Client: The target is the C-terminal knotted domain of ketol-acid reductoisomerase from Serratia proteamaculans, and the binder is a nanobody.
Target sequence: SFVAEVKSDLMGEQTILCGMLQAGSLLCFDKLVAEGTDPAYAEKLIQFGWETITEALKQGGITLMMDRLSNPAKLRAYALSEQLKGIMAPLFQKHMDDIISGAFSGGMMADWAEDDVKLLNWREETGKSAFENAPQ
Starting nanobody sequence: QVQLQESGGGLVQAGGSLRLSCAASGSLSSGFGVGWYRQAPGKQRELVAVIEQRLTFYADSVKGRFTISRDNAKNTVYLQMDSLRPEDTAVYYCNARNVSDLGKAYWGQGTQVTVSS

The predicted pose of the binder on its target:
């Protein structure tokens, strides 16, 4: 149905996954730099890491992606995954509820009517981040 | 640089239909969203509908009656207006924006829609 197609588009690869990728990249970068990693190197590690693990995921799913890790790293990544599911499940449910109720659409229309104030603020704040400005 | 030209306005009886066009001269990147506004005499301009990528959004006052669509090959956005009412009478403006261009916005000159009872 039309509603199912809209849900798929909004929940799928773009909104939720991009939100997680932003948060993961920024948090990982900040931690690496706080522990002494050169910012340009930290940025490259994150960029290359996402490229590599997403290609592996595409080619052979979660198991192929995880096979890139040592066994101790696999165990740690699995444990972290279980913790993250508990944190993210209500966020995913809230996003779906907002799509169904119309709150998602209402928020977009409101920001458009205010000349994209939230979107432009996000772009400005993200563009100022150390991650986006690491020397190449 | 983008220039926008609205067309398709006119006089129509209540219950009738019109299709407005917003044609862009110049290249629109895939990142442009397009919105339709309307402004009735003595009233503030109000946002009516938005199309951004493949998603469409509508003001409550027009849901179910208006449909926004895009033809990328023709660089044109349409507003199909069905079941028109006298309160839909307004000058309709299209507005194009791309957040990647630091919020640079382009406006058309407007097209008059008049719905007679």
């Amino acid at each position: 149905s039309f509603v199912a197609e809209v849900k798929s588009d909004l929940m799928g690869e773009q909104t939720i996954l991009c939100g997680m990728l932003q948060a993961g990249s920024l948090l990982c970068f900040d931690k690496l730099v706080a522990e002494g990693t050169d910012p340009a190197y930290a940025e490259k590690l994150i960029q290359f890491g996402w490229e590599t693990i997403t290609e592996a995921l595409k080619q052979g799913g979660i198991t192929l992606m995880m096979d890139r890790l040592s066994n101790p790293a696999k165990l740690r990544a699995y444990a972290l995954s279980e913790q993250l599911k508990g944190i993210m499940a209500p966020l995913f449910q809230k996003h779906m509820d907002d799509i169904i109720s119309g709150a998602f659409s209402g928020g977009m229309m409101a920001d458009w009517a205010e000349d994209d104030v939230k979107l432009l603020n996000w772009r400005e704040e993200t563009g100022k981040s150390a991650f986006e400005n690491a020397p190449q | 640089q983008v220039q926008l030209q609205e067309s398709g306005g006119g006089l129509v009886q209540a219950g009738g239909s019109l299709r407005l066009s917003c044609a862009a001269s110049g290249s629109l990147s895939s990142g442009f969203g397009v919105g339709w506004y309307r402004q009735a005499p003595g009233k503030q301009r109000e946002l009516v509908a938005v199309i951004e990528q493949r998603l469409t959004f509508y003001a409550d006052s027009v849901k179910g009656r208006f449909t926004i669509s895009r033809d990328n090959a023709k660089n044109t956005v349409y507003l199909q207006m069905d079941s028109l009412r006298p309160e839909d009478t307004a000058v309709y403006y299209c507005n194009a924006r791309n957040v990647s261009d630091l919020g640079k916005a382009y406006w058309g000159q407007g097209t008059q829609v008049t719905v007679s009872s």
Where on the target does this nanobody sit?

Consultant: On a mostly helical surface centred on target W112, with S105, M108 and M109 on one side and D115, D116 and L119 on the other. Residues are numbered sequentially along each chain. In the framework, binder Y37 hydrogen-bonds to W112 and packs against it, while L47 lies on M109, W112 and A113. In CDR2, V50 covers M108, M109 and W112, and F57 covers S105, M108 and M109. In CDR3, R97 makes salt bridges with D115 and D116 and hydrogen-bonds to the W112 backbone, and V99 rests on D116 and L119. All of this is modelled: the structures and the effects of mutations are calculated from predicted interfaces, and no experiment has tested them.

Client: Trial 1 combines L55V and Y58F in CDR2 with L102I in CDR3. What happens?

Consultant: Computed binding goes down sharply, so the starting sequence remains the working design. Beforehand, L55 has no steady target contact, Y58 only grazes M109, and L102 lightly touches L120 and R123. With all three mutations, the prediction no longer places the nanobody reliably, so there are no new contacts to read. The old ones are too slight to explain so large a fall.

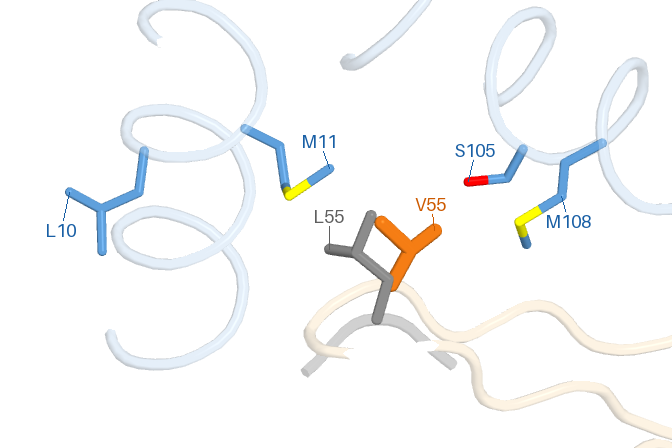
Binder mutation L55V is shown near target residues L10, M11, S105 and M108, with the old side chain gray, the new one orange and the target blue. Each close-up shows one of several predicted models, with close polar atoms joined by dashes; the text follows the consensus of the predictions, so the two can differ.

Client: Trial 2 makes L55M and F57G in CDR2 and V99F in CDR3. How does it compare?

Consultant: Computed binding goes up, and all three mutations carry forward into the working design. M55 now packs against F104, S105 and M108, where L55 had no steady partner. G57 keeps only faint contact with S105, M108 and M109, which F57 had covered. F99 holds L119 but gives up D116, and the unchanged L102 gains packing on L119 and R123. The added nonpolar contact at 55 may outweigh what is lost at 57, though the trial doesn't separate the three.

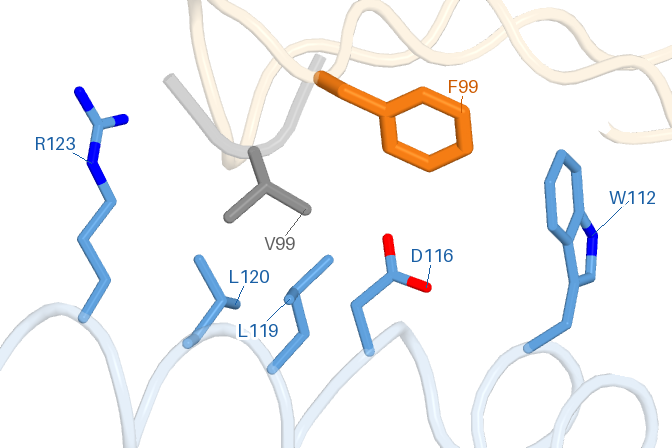
Binder mutation V99F is shown with target residues W112, D116, L119, L120 and R123.

Client: Trial 3 takes that design and adds G35L in CDR1, G57A in CDR2 and S100V in CDR3. What is the effect?

Consultant: A steep fall in computed binding; the working design stays as it is. All three original residues touch the target only lightly: G35 at W112, G57 at S105, M108 and M109, and S100 at R123. The changed nanobody has no dependable predicted placement. Leucine is much larger than glycine, so crowding beside W112 is one possible reason, but the contacts can't confirm it.

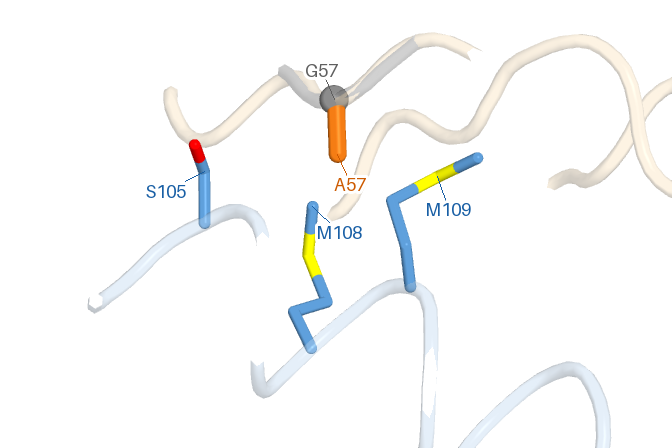
Binder mutation G57A is laid onto the earlier design's pose, near target residues S105, M108 and M109.

Client: Trial 4 pairs G57F in CDR2 with F99L in CDR3. Does it help?

Consultant: Computed binding goes down, and neither mutation is kept. F57 does pack on S105, M108 and M109, where G57 only brushed them. Yet M55 loses its packing on F104, S105 and M108, and L99 swaps F99's hold on L119 for a light touch on R123. The likely problem is that contact gained at 57 is paid for at 55 and 99.

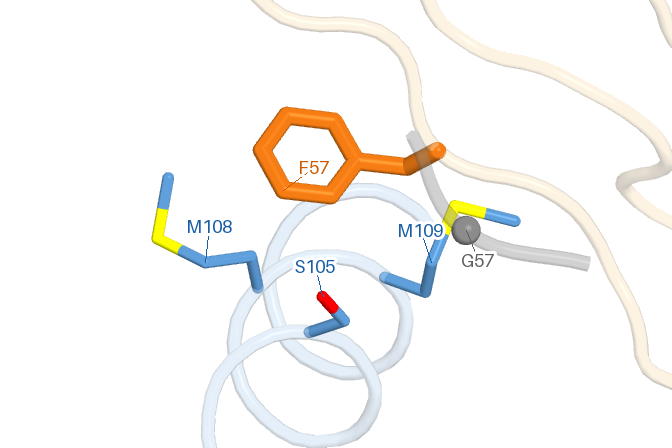
Binder mutation G57F is shown with target residues S105, M108 and M109.

Client: Trial 5 puts asparagine at two places, V34N in CDR1 and M55N in CDR2. What follows?

Consultant: Computed binding drops a long way, so the working design is unchanged. N34 touches W112 as lightly as V34 did. N55 keeps M108 but loses F104 and S105. Elsewhere, Y37 no longer packs on W112, and L102 lets go of L119 and R123. New contacts don't make up for this: the T56 backbone hydrogen-bonds to S105, the F99 backbone does so to R123, and F99 packs on D116. Polar asparagine is probably a poor substitute for methionine beside F104 and M108.

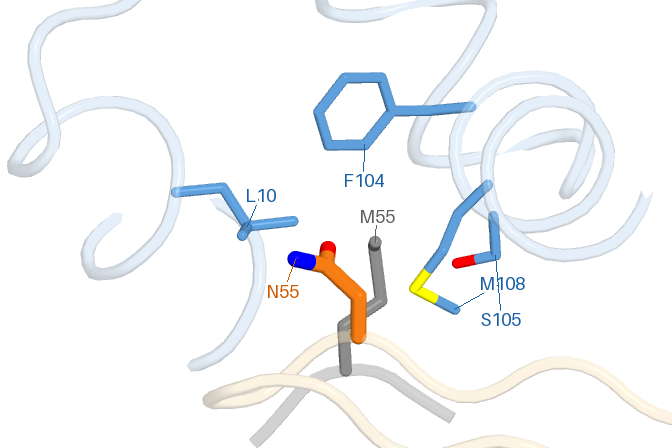
Binder mutation M55N is shown with target residues L10, F104, S105 and M108.

Client: Trial 6 brings Y58M in CDR2 and L102D in CDR3. Where does that leave things?

Consultant: Computed binding is about level, and the working design stays. M58 grazes M109 just as Y58 did. D102 gives up L102's packing on L119 and R123 for slight contact with L120 and R123. F99 gains packing on D116, while R54 loses a salt bridge with target D9. The nonpolar packing at 102 may therefore count for little in the prediction.

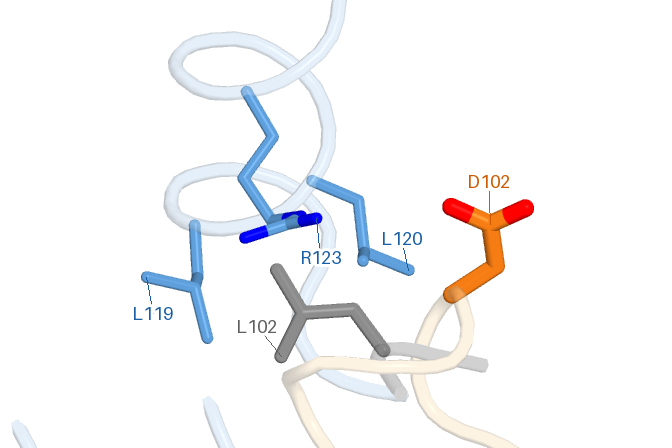
Binder mutation L102D is shown with target residues L119, L120 and R123.

Client: Trial 7 has E52Q in CDR2 and L102E in CDR3. Which way does it go?

Consultant: Neither way to speak of: computed binding barely moves, and the mutations are not adopted. E52 packs on M108 and W112, and Q52 retains only light contact with both. E102 has no steady target contact at all, although L102 packed on L119 and R123. Glutamine is close to glutamate in size but uncharged, so a negative charge at 52 is perhaps not essential.

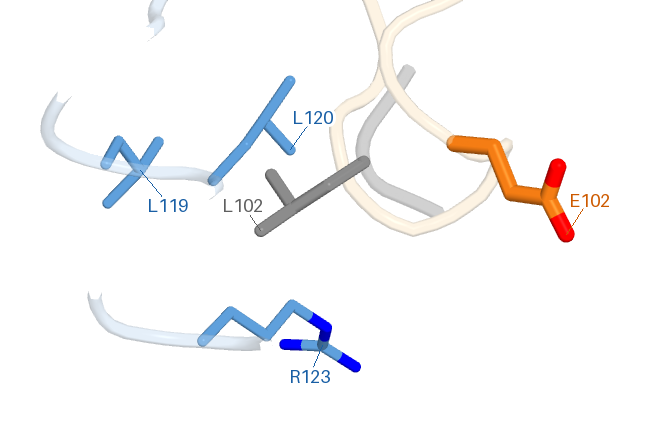
Binder mutation L102E is shown with target residues L119, L120 and R123.

Client: Trial 8 changes two CDR2 positions, M55L and G57D. What do the predictions say?

Consultant: Computed binding goes up, and both mutations enter the working design. L55 packs on the same F104, S105 and M108 that M55 did. D57 is where the contacts change: G57 only brushed the surface, whereas aspartate packs on S105 and M109 and hydrogen-bonds to the backbone of G106. That polar contact is a plausible source of the gain, although the two mutations are tested together.

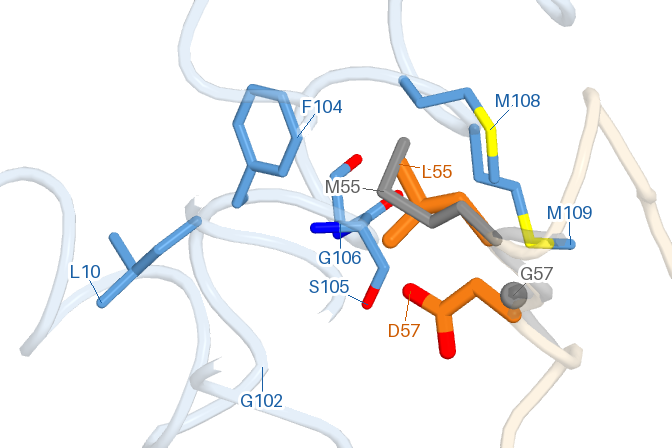
Binder mutations M55L and G57D are shown with target residues L10, G102, F104, S105, G106, M108 and M109.

Client: Trial 9 makes G35S in CDR1, with R54G and L55I in CDR2. How does it fare?

Consultant: Badly: computed binding falls far, and the working design holds. G35 lightly touches W112, R54 lightly touches E5, and L55 packs on F104, S105 and M108. The prediction settles on no trustworthy arrangement for the variant, so its contacts are unknown. Isoleucine is as nonpolar as leucine, so loss of greasiness at 55 can't be the explanation, and the old contacts don't supply another.

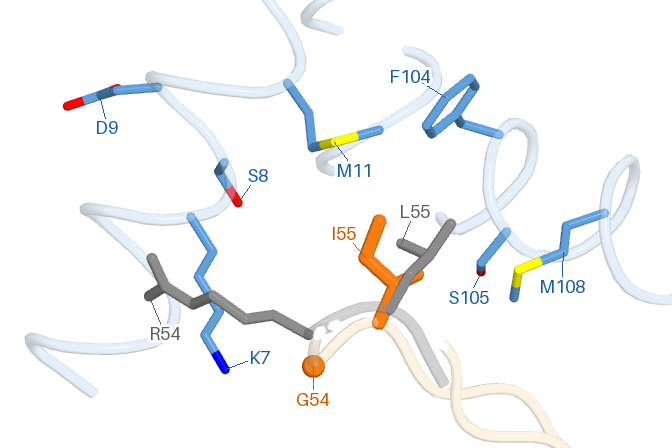
Binder mutations L55I and R54G are shown with target residues K7, S8, D9, M11, F104, S105 and M108.

Client: Trial 10 introduces two aromatics, G33F in CDR1 and L102Y in CDR3. What is the result?

Consultant: Computed binding goes down by a large margin, and neither is kept. G33 makes slight contact with W112, and L102 packs on L119 and R123. With both changed, the binding position can't be predicted with confidence. Phenylalanine is far bulkier than glycine and may not fit beside W112, but the tyrosine could equally be involved.

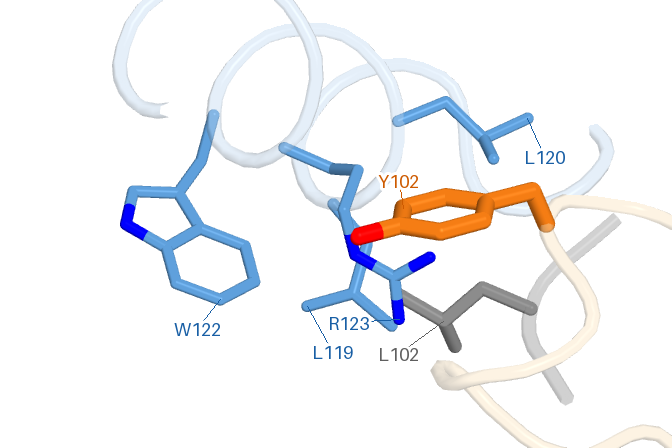
Binder mutation L102Y is laid onto the earlier design's pose, near target residues L119, L120, W122 and R123.

Client: Trial 11 joins D57F and A59M in CDR2 with R97M in CDR3. What changes?

Consultant: Computed binding collapses, and the working design is retained. D57 gives up its hydrogen bond to the G106 backbone, A59 had only grazed M109, and R97 had salt bridges with D115 and D116 plus a hydrogen bond to the W112 backbone. No reliable pose emerges. Methionine has no charge to pair with those two aspartates, which probably hurts, though the share due to each mutation is unknown.

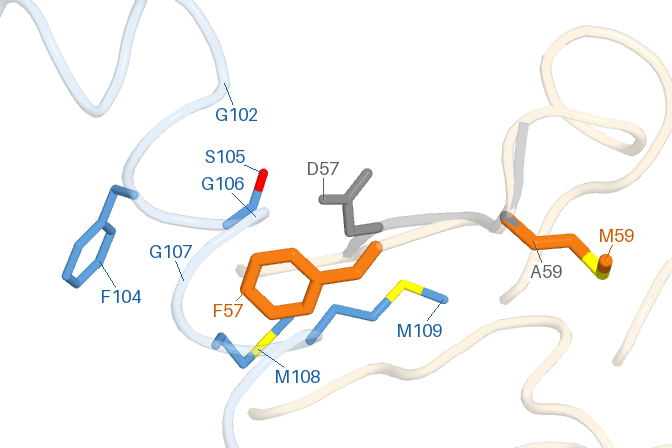
Binder mutations D57F and A59M are laid onto the earlier design's pose, near target residues G102, F104, S105, G106, G107, M108 and M109.

Client: Trial 12 alters three CDR3 neighbours: F99E, L102R and G103H. Any effect?

Consultant: Hardly any on computed binding, so the working design stands. F99, which in this design only grazes R123, becomes an E99 with no steady contact, and H103 loses G103's faint touch on L120. R102 keeps L119, leaves R123, and gains packing and a salt bridge with D116. That attraction may offset the losses, while E52 now lies near D116, which has the same charge.

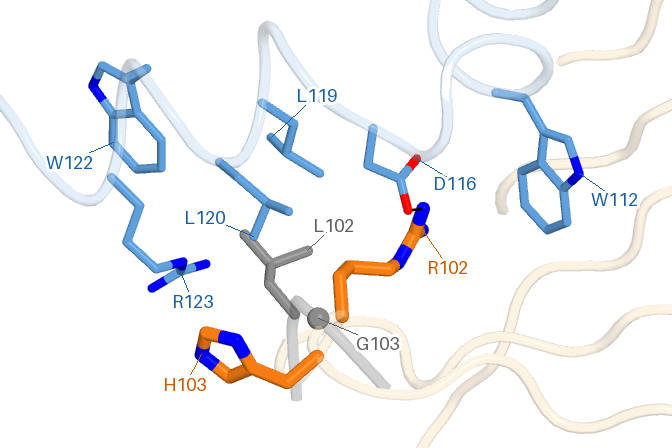
Binder mutations L102R and G103H are shown with target residues W112, D116, L119, L120, W122 and R123.

Client: Trial 13 stays in CDR2 with L55A, T56D and Y58F. What is the verdict?

Consultant: Computed binding goes down, and the mutations are dropped. A55 loses F104 and merely touches S105 and M108, where L55 packed on all three. D56 and F58 keep the same light contacts as T56 and Y58, with S105 and M108 and with M109 respectively. Alanine is probably too small to fill leucine's place.

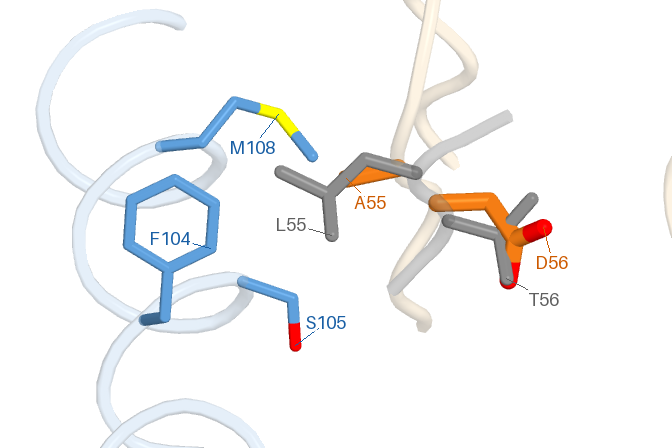
Binder mutations L55A and T56D are shown with target residues F104, S105 and M108.

Client: Trial 14 covers all three loops: V34L in CDR1, D57N in CDR2 and G103D in CDR3. How does it do?

Consultant: Computed binding goes down heavily, leaving the working design in place. L34 still just touches W112. N57 packs on S105 and M109 as D57 did, but hydrogen-bonds to S105 instead of the G106 backbone. D103 loses a faint contact with L120, and the T56 backbone gains a hydrogen bond to S105. The G106 bond may matter, yet these modest shifts don't fully account for the drop.

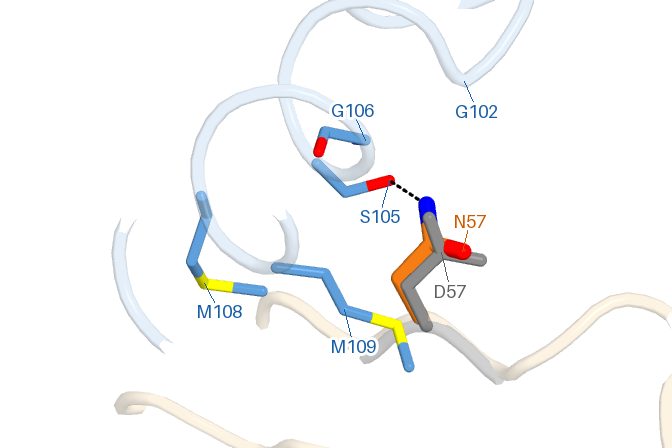
Binder mutation D57N is shown with target residues G102, S105, G106, M108 and M109.

Client: Trial 15 combines Y58S in CDR2 with N95D in CDR3. What is predicted?

Consultant: Computed binding stays about where it was, and the working design is not replaced. S58 brushes M109 as Y58 did. N95 hydrogen-bonds to W112; D95 does too, and also packs on it. The two side chains are similar in size and both polar, which may be why the exchange is tolerated.

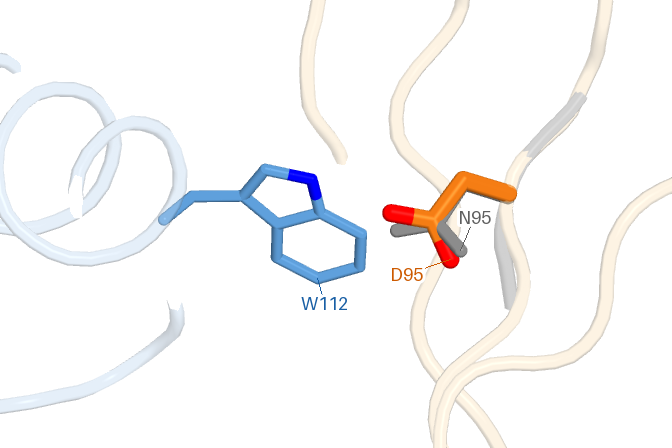
Binder mutation N95D is shown with target residue W112.

Client: Trial 16 puts aromatics side by side in CDR2, L55F and D57Y. Does the surface take them?

Consultant: Not in the prediction: computed binding plunges, and the mutations are rejected. L55 packed on F104, S105 and M108, and D57 on S105 and M109 with its bond to the G106 backbone. The variant gets no reliable pose, so the fate of those contacts is unclear. Both new side chains are larger than the old ones and may crowd each other or the target.

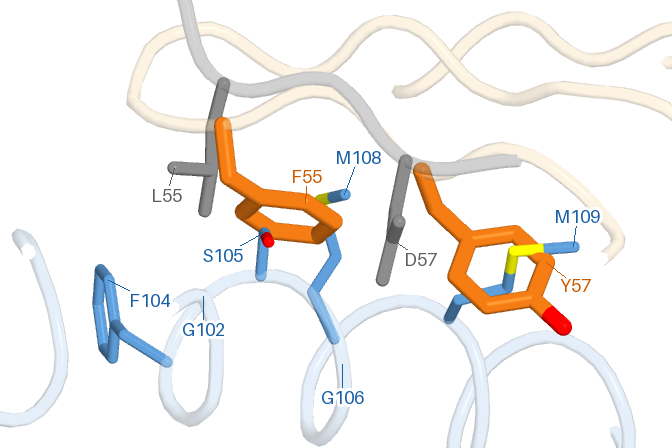
Binder mutations D57Y and L55F are laid onto the earlier design's pose, near target residues G102, F104, S105, G106, M108 and M109.

Client: Which design ends up best overall?

Consultant: The one set in trial 8, with computed binding far above the start and a modelled interface of moderate confidence.
Best design sequence: QVQLQESGGGLVQAGGSLRLSCAASGSLSSGFGVGWYRQAPGKQRELVAVIEQRLTDYADSVKGRFTISRDNAKNTVYLQMDSLRPEDTAVYYCNARNFSDLGKAYWGQGTQVTVSS
It differs from the start only by F57D and V99F, since position 55 passes through methionine and returns to leucine. That leucine now packs on F104, S105 and M108, which it did not do steadily at first.

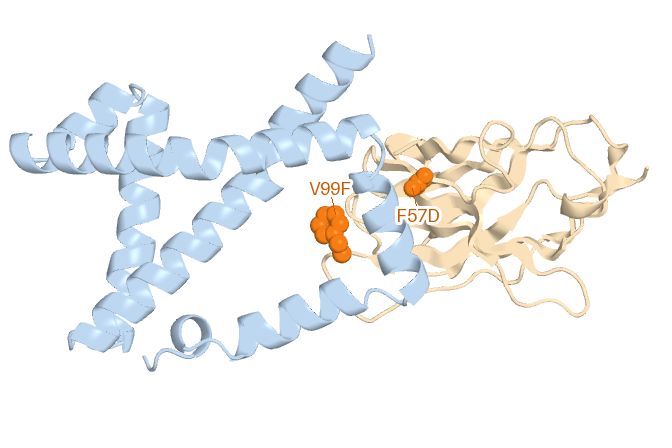
The whole complex is shown with the target pale blue, the binder pale orange and the side chains that differ from the start as orange spheres.

Client: So what does this target want from a binder?

Consultant: The predictions favor a nonpolar core around W112, M108 and M109, edged with well-placed polar contacts. Y37, L47 and V50 supply much of that core and are never varied, so keeping them is sensible but untested.

At 55, they favor leucine or methionine against F104, S105 and M108. Asparagine and alanine lose contact there, and valine, isoleucine and phenylalanine appear only in combinations that fall sharply. At 57, aspartate looks best, with its bond to the G106 backbone; asparagine, alanine and aromatics bring no gain in any combination tried.

At 97, keep arginine's positive charge facing D115 and D116, though its one replacement comes alongside other mutations. At 95, a polar side chain that hydrogen-bonds to W112 suits, whether asparagine or aspartate. Position 52 accepts glutamine.

Position 102 is forgiving: aspartate, glutamate and arginine all leave computed binding level, while isoleucine and tyrosine occur only in failing combinations. F99 arrives with a gain, but glutamate holds level there in company, so its value is uncertain. Finally, be wary of enlarging G33 or G35 beside W112: every trial that does so falls sharply, although never with that mutation alone.